Scientist: The target is a Methylobacterium cellulose synthase, possibly just one domain of it. The site is mostly helical, a hydrophobic surface with charged residues alongside, and the binder is a 64-residue minibinder.

Target sequence: MSTPDTHLMAQRPRWRLFLRVLAARLDSVLDADQRDALLRDVGADMARGAALPPVSTLDALEDEINEVLSDLGWGRASLALDEAARVLSIVHTHLPTIGSIEGRHGPWLSAVLEGLYTSWLAQQPHAAPGLVARRTARRTKDVLVLTYGKDSAMTGSPA

Starting binder: DEDKFKKKKKKMKFILKLAKKYIPYVKQYLKKNGGGGKPNEEVMMMKFIYFLLMKIEKFFEKNQ

Predicted starting complex, target first:
């Protein structure tokens, strides 16, 4: 018994189409580095809006992160310390679909997660300055692997 | 060149205008639908879109 006006406005989530159009328009004015920087900044804002308490173990940190991710419906994180490479490994699974139809810049969510994890991990009281979360080449459709450590792409210095 | 710069700036103004147009709609959607107990993918996506639009507005205004 709904009216046509109610049906048009309430029953079709238009955010997928809107996001696709918005992404294409942003691509027309931003290169990949500019787009990723913008999306990382969005991720950092989201981390500030859902700040983590200080914790003393990696397991506790993972639990806090996953509590927020569960509330957001954005999948799940697994944290492991890679002592040989001196980085924190972040395996993010069950990614929600946020699509670029063009594969050139990768999924938009990858850059958002880089900003999200960078800001969350920097919130911990023992965080070293200047560390960043960045995606690695290891990726599947539903899994994104990041490392949190020194930004070697910026410095060029081997660890 | 001058023509490419003018076209890019026009595209940037359009994106800013689009963000300003849809921010109130997304806010209203989240007020109406974001107070439920469990988040769902649609609410989560609209929250992401809201933060994205707010950041776009700030970024593109600052770079005018």
């Amino acid at each position: 018994m709904s009216t046509p006006d109610t049906h048009l406005m309430a029953q079709r989530p238009r955010w997928r189409l809107f996001l696709r159009v918005l992404a294409a328009r942003l691509d027309s004015v931003l290169d990949a580095d500019q787009r990723d920087a913008l999306l990382r900044d969005v991720g950092a804002d989201m981390a500030r809006g859902a700040a983590l308490p200080p914790v003393s173990t990696l397991d506790a940190l993972e639990d806090e992160i996953n509590e927020v991710l569960s509330d957001l419906g954005w999948g799940r994180a697994s944290l492991a310390l890679d002592e040989a490479a001196r980085v924190l490994s972040i395996v993010h699974t069950h990614l929600p679909t946020i699509g670029s139809i063009e594969g050139r810049h990768g999924p938009w969510l990858s850059a958002v997660l880089e900003g999200l994890y960078t800001s969350w991990l920097a919130q911990q009281p023992h965080a070293a300055p200047g560390l960043v979360a960045r995606r690695t080449a290891r990726r599947t459709k539903d899994v994104l692997v990041l490392t949190y450590g020194k930004d070697s792409a910026m410095t060029g210095s081997p660890a | 060149d001058e023509d490419k710069f003018k076209k890019k700036k026009k595209k940037m103004k359009f994106i800013l205008k689009l963000a300003k147009k849809y921010i109130p709609y997304v806010k209203q959607y989240l007020k109406k639908n974001g107070g439920g107990g469990k988040p769902n993918e649609e609410v989560m996506m609209m929250k992401f879109i809201y933060f994205l639009l707010m950041k776009i507005e700030k970024f593109f205004e600052k770079n005018q």

Colleague: The binder meets that site with two helices and the loop between them. All the structures and binding outcomes here are computed predictions, not measurements.

Scientist: Binder I15, in the first helix, rests against target R25, L26 and V29. True or false: with I15Q, predicted binding falls below that of the starting design.

Colleague: True, it is predicted to bind far less well. Glutamine stays against R25 and hydrogen-bonds to its backbone, but leaves L26 and V29. A polar amide probably suits this greasy patch poorly.

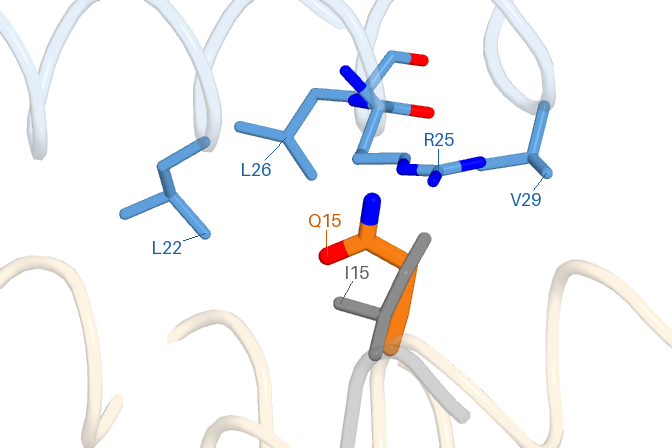
Binder edit I15Q near target R25, L26 and V29, with the old side chain gray, the new one orange and target residues blue. Each close-up shows one of several predicted models, with close polar atoms joined by dashes; the text follows the consensus of the predictions, so the two can differ.

Scientist: In the second helix, binder M45 touches target W15 and I98. Does M45W make a better or a worse binder?

Colleague: Neither; predicted binding stays comparable. Tryptophan keeps W15 and trades I98 for target L19, W74, P96 and L109. The wider reach brings no evident gain, so methionine stays.

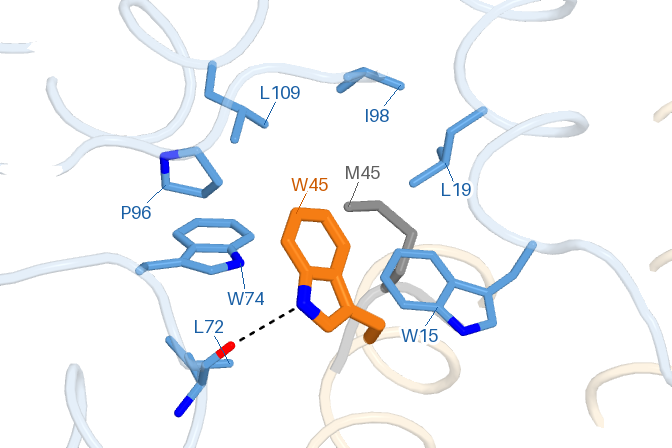
M45W among target W15, L19, W74, P96, I98 and L109.

Scientist: Then categorise M45Y, at the same spot by target W15 and I98: affinity-enhancing, affinity-reducing or affinity-neutral?

Colleague: Strongly affinity-reducing, as modelled. Tyrosine still touches both residues, so the contacts don't explain the drop. Since the larger tryptophan is tolerated, bulk alone is an unlikely cause.

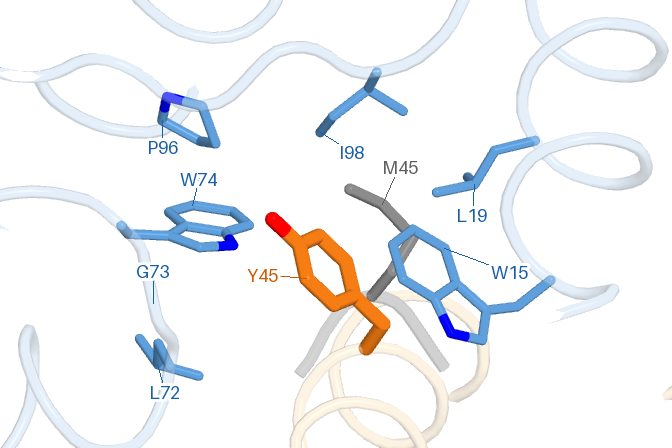
M45Y with target W15, W74 and I98.

Scientist: Binder K8, in the first helix, lies against target V29. Is K8V better, worse or the same as the best design so far?

Colleague: Worse, by prediction. Valine only grazes V29. Lysine's long carbon chain may supply packing that a short, branched side chain cannot.

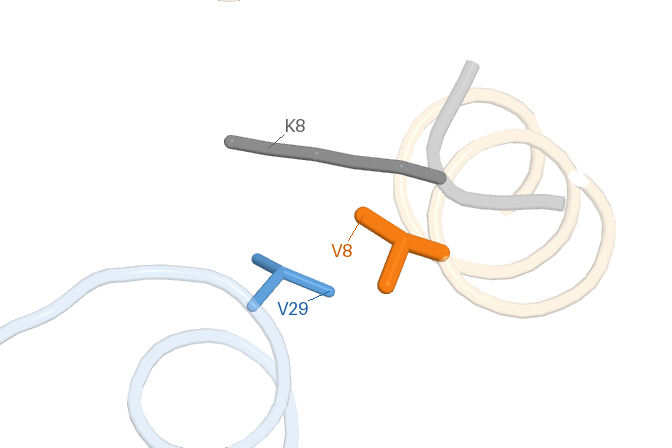
K8V beside target V29.

Scientist: Binder F48, in the second helix, nestles among target L19, V42, M46, W74, I98, W108 and V112. Would F48L outcompete the best design so far?

Colleague: No, it would be expected to lose. Leucine gives up L19, V42 and I98, although binder L52 picks up target L38. The smaller side chain probably underfills this hydrophobic pocket.

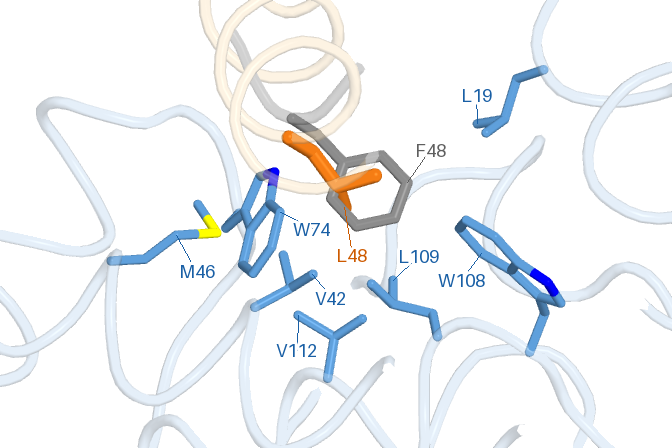
F48L among target L19, V42, M46, W74, W108 and V112.

Scientist: Further along that helix, binder I56 contacts target L22 and L26. Is I56Q something I'd regret ordering?

Colleague: Probably; predicted binding gets far worse. This design has no reliable placement on the target, so its contacts can't be described. A polar group facing those leucines is a plausible cause.

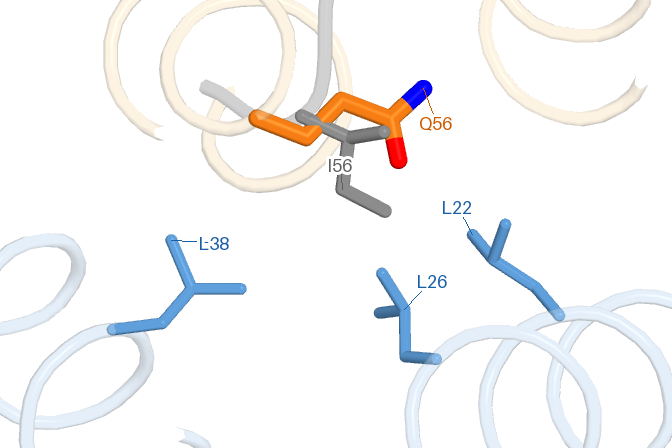
I56Q with target L22, L26 and L38.

Scientist: Back to binder F48, in its pocket around target W74 and V112. True or false: F48Y binds less well than the best design so far.

Colleague: True, and the predicted loss is large. Tyrosine keeps much of the pocket but loses target I98 and W108, while binder P39 parts from target D71. I suspect the added hydroxyl is costly to bury.

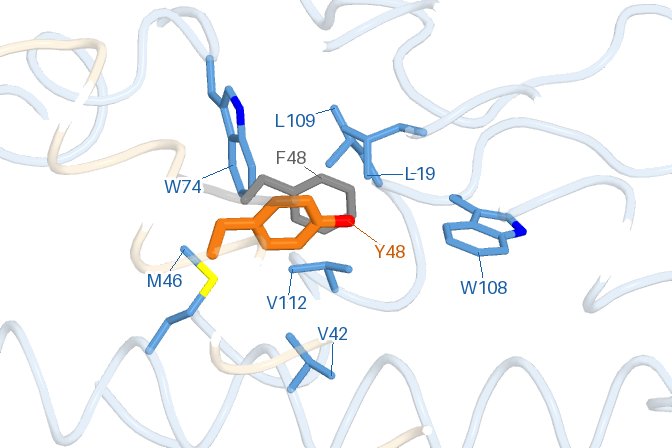
F48Y among target L19, V42, M46, W74 and V112.

Scientist: Binder K55, in the second helix, lies against target D41 and V42 and forms a salt bridge with D45. Would you assess K55E as a better or a worse binder?

Colleague: Neither; the prediction is comparable, and lysine stays. Glutamate still touches D41 and V42, but puts negative charge near D41 and D45, and binder P39 loses target D71. The contacts don't explain why this is tolerated.

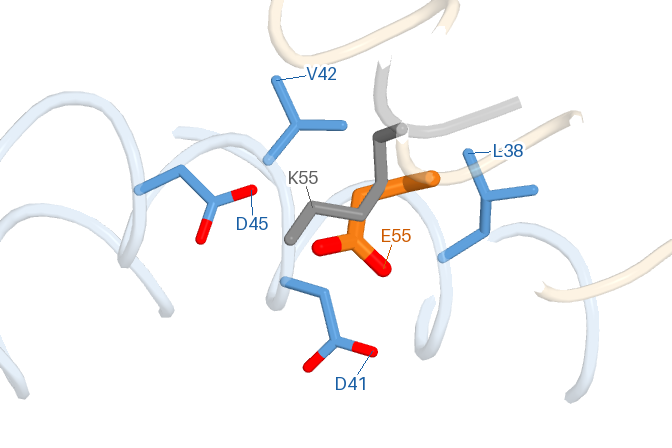
K55E near target D41, V42 and D45.

Scientist: In the binder's loop, P39 leans on target D71. Does P39R enhance affinity, reduce it or leave it alone?

Colleague: It enhances predicted affinity. Arginine keeps the contact and adds a salt bridge to D71, which probably accounts for the gain, even as binder F48 loses target W108. P39R is carried forward in the best design so far.

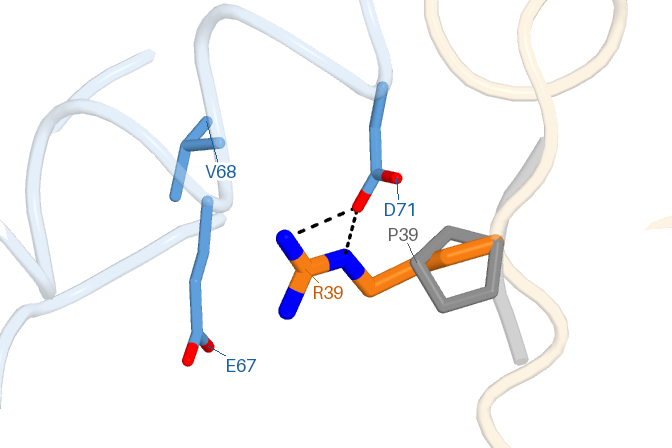
P39R near target E67, V68 and D71, with the old binder laid onto the new pose.

Scientist: Binder R39 now pairs with target D71. Is R39N better, worse or the same?

Colleague: Far worse, as computed. Asparagine hardly reaches D71 and the salt bridge is gone. That supports the idea that length and positive charge matter here.

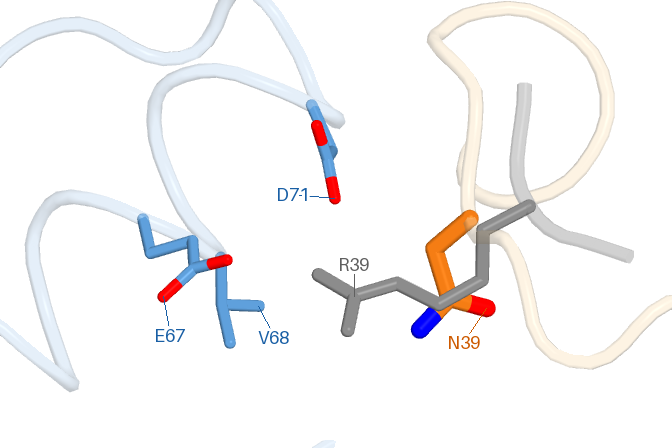
R39N near target E67, V68 and D71.

Scientist: Binder L52, in the second helix, sits against target L22, V42 and W108. Would L52I outcompete the best design so far?

Colleague: Plausibly not; they are predicted to be evenly matched, so leucine stays. Isoleucine lets go of L22. Binder I49 also loses target W15, and binder I56 and F59 lose target L38, while binder M46 gains target M9. The interface seems to absorb some rearrangement when this position stays hydrophobic.

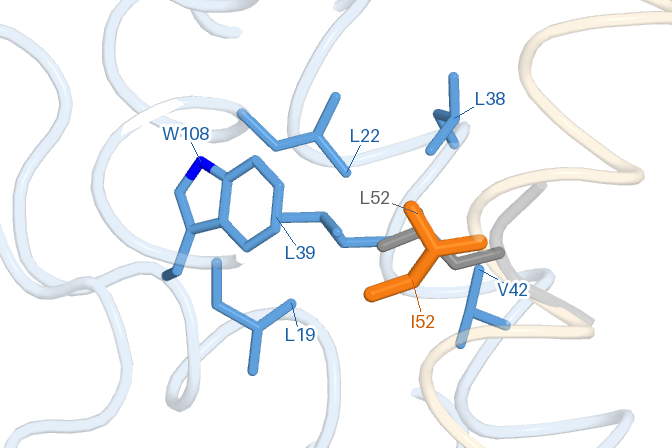
L52I among target L22, L38, V42 and W108.

Scientist: Nearby, binder I49 touches target W15 and L19. Would I regret ordering I49E?

Colleague: Probably; modelled binding is far worse. Glutamate keeps W15 but loses L19, and binder I56 comes away from target L38. A carboxylate likely pays heavily for shedding water beside these nonpolar side chains.

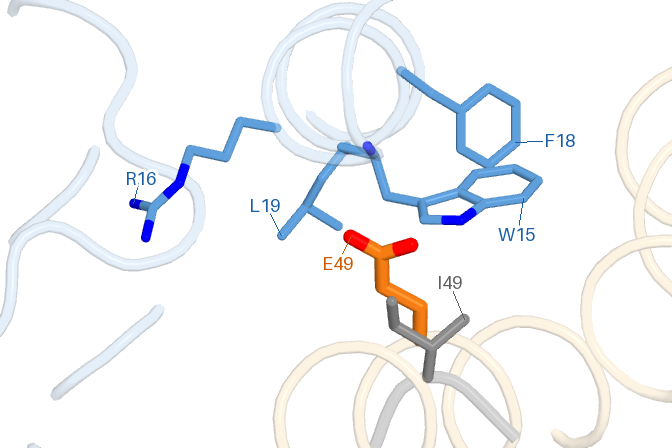
I49E with target W15, R16, F18 and L19.

Scientist: In the first helix, binder K11 rests on target V29. True or false: with K11R, the binder no longer matches the best design so far.

Colleague: False; it is predicted to bind about as well. Arginine exchanges the V29 contact for hydrogen bonds to target S28, including its backbone. That may be an even trade, and lysine stays.

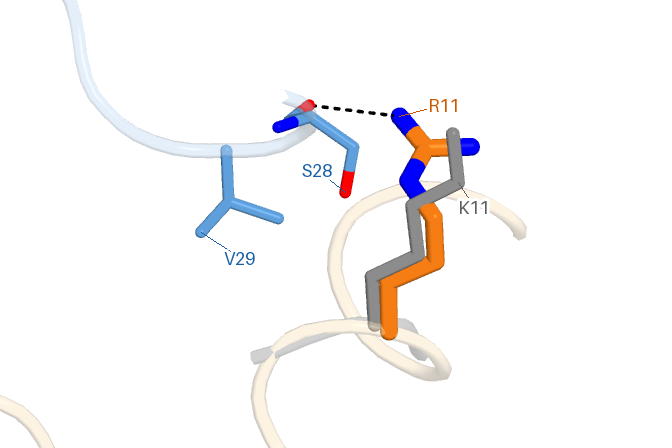
K11R beside target S28 and V29.

Scientist: Binder K55 now touches target L38, D41 and V42, bridges to D45 and sits near the like-charged R48. Does K55Y make a better or a worse binder?

Colleague: A far worse one, by prediction. Tyrosine lies against D41, V42 and D45, with a hydrogen bond replacing the salt bridge, and both it and binder I56 lose target L38. Since glutamate is tolerated in the earlier design, a poorly fitting ring seems a likelier cause than lost positive charge alone.

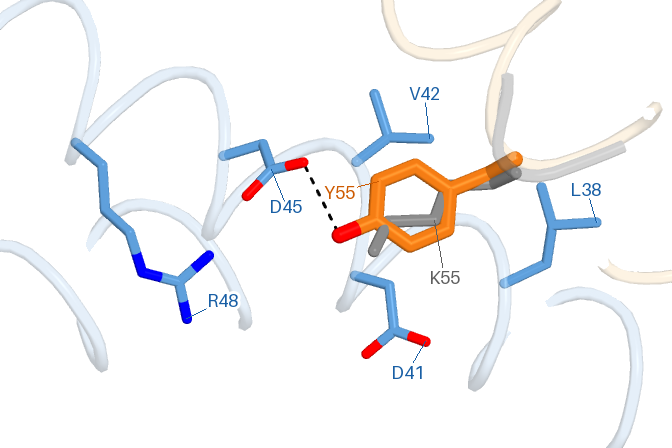
K55Y near target L38, D41, V42, D45 and R48.

Scientist: Binder F51, in the second helix, covers target D45 and M46. How would you categorise F51M for affinity?

Colleague: Affinity-neutral, as computed. Methionine touches the same residues, suggesting that an aromatic ring is optional here. The edit isn't kept.

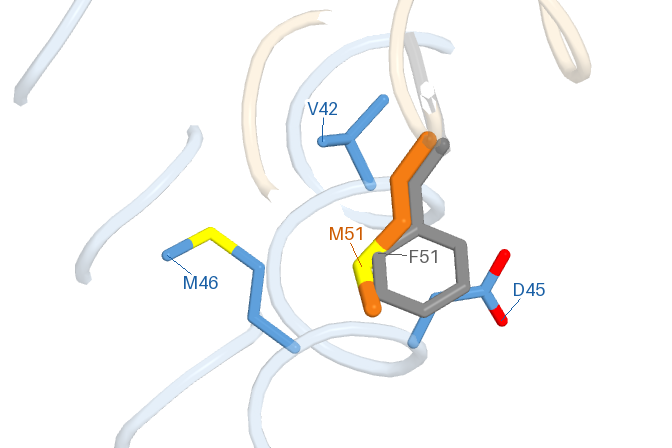
F51M with target V42, D45 and M46.

Scientist: Return to binder L52, against target L22, V42 and W108. Is L52D better, worse or the same as the best design so far?

Colleague: Far worse in the prediction, and the binder's position is too uncertain to read contacts from. Unlike isoleucine, aspartate would put a charge into the hydrophobic middle of the site, which is probably the trouble.

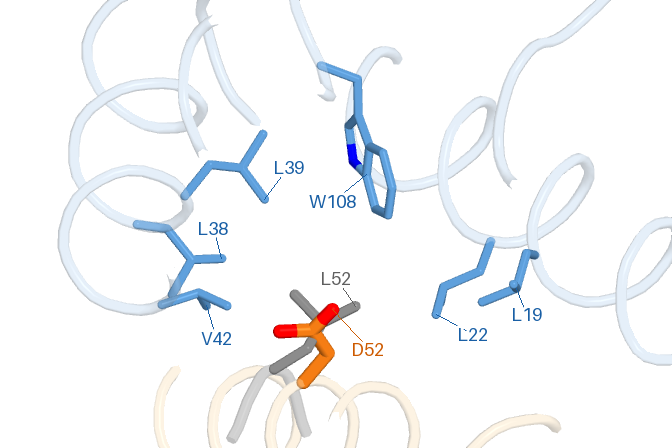
L52D with target L22, V42 and W108.

Scientist: Binder I15 still meets target R25, L26 and V29. Would I15V outcompete the best design so far?

Colleague: Plausibly not; they look evenly matched as modelled, so isoleucine stays. Valine keeps only R25. Glutamine loses L26 and V29 too, yet fares far worse, which points to its polarity more than to the missing contacts.

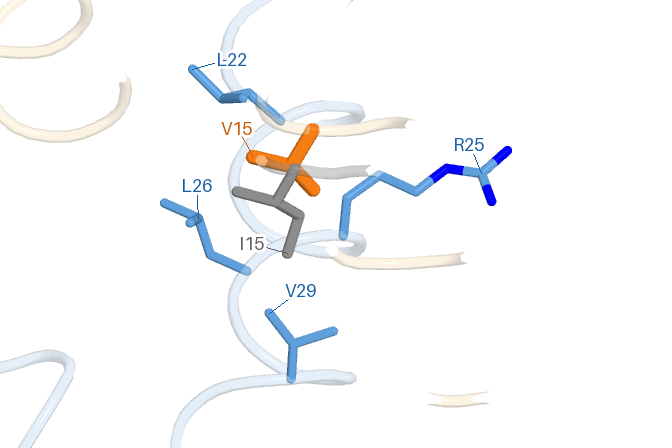
I15V near target R25, L26 and V29.

Scientist: Take binder K55 again, lying on target L38, D41 and V42 and paired with D45. Is K55R an order I'd regret?

Colleague: No, it improves predicted binding. Arginine keeps that packing and forms salt bridges with both D41 and D45, though target R48 remains close. Its broad charged group probably spans the two aspartates better than lysine can. K55R is kept.

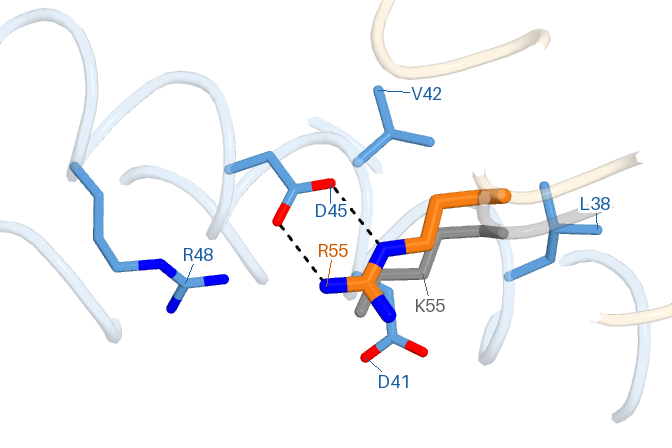
K55R near target L38, D41, V42, D45 and R48.

Scientist: Which design comes out best overall?

Colleague: P39R+K55R. It is predicted to bind far better than the start, and its interface is modelled with confidence.

Final binder: DEDKFKKKKKKMKFILKLAKKYIPYVKQYLKKNGGGGKRNEEVMMMKFIYFLLMRIEKFFEKNQ

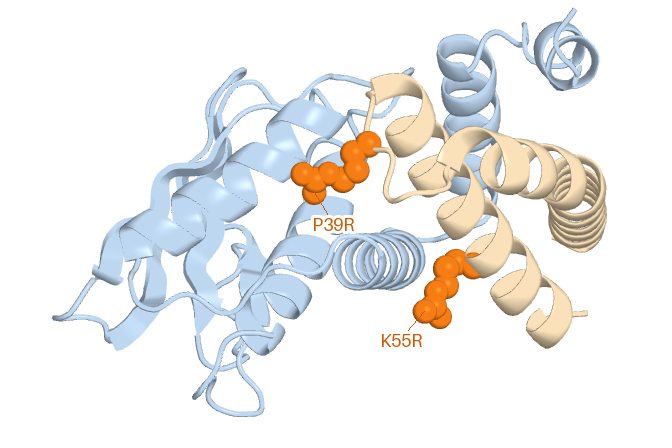
The whole final complex, with the target pale blue, the binder pale orange and the P39R+K55R side chains as orange spheres.

Scientist: So what does this target want from a binder?

Colleague: The predictions favor a hydrophobic face centred on the binder's second helix. They prefer phenylalanine at 48, in the pocket around target W74 and V112, and aliphatic side chains at 49, 52 and 56, against target W15, L19, L22, L26 and V42. On the first helix, position 15 takes isoleucine or valine, and lysine does better than valine at 8. Beside that face, they favor arginine at binder 39 for target D71, and at binder 55 for target D41 and D45.

Scientist: And what should a design avoid?

Colleague: The predictions disfavor polar or charged side chains at binder 15, 49, 52 and 56, leucine at 48, asparagine at 39, and tyrosine at 45, 48 or 55. Nonpolar edits such as M45W, F51M and L52I are tolerated but add nothing evident. The predicted gains come from keeping the hydrophobic face intact and reaching the target's neighbouring aspartates with arginine.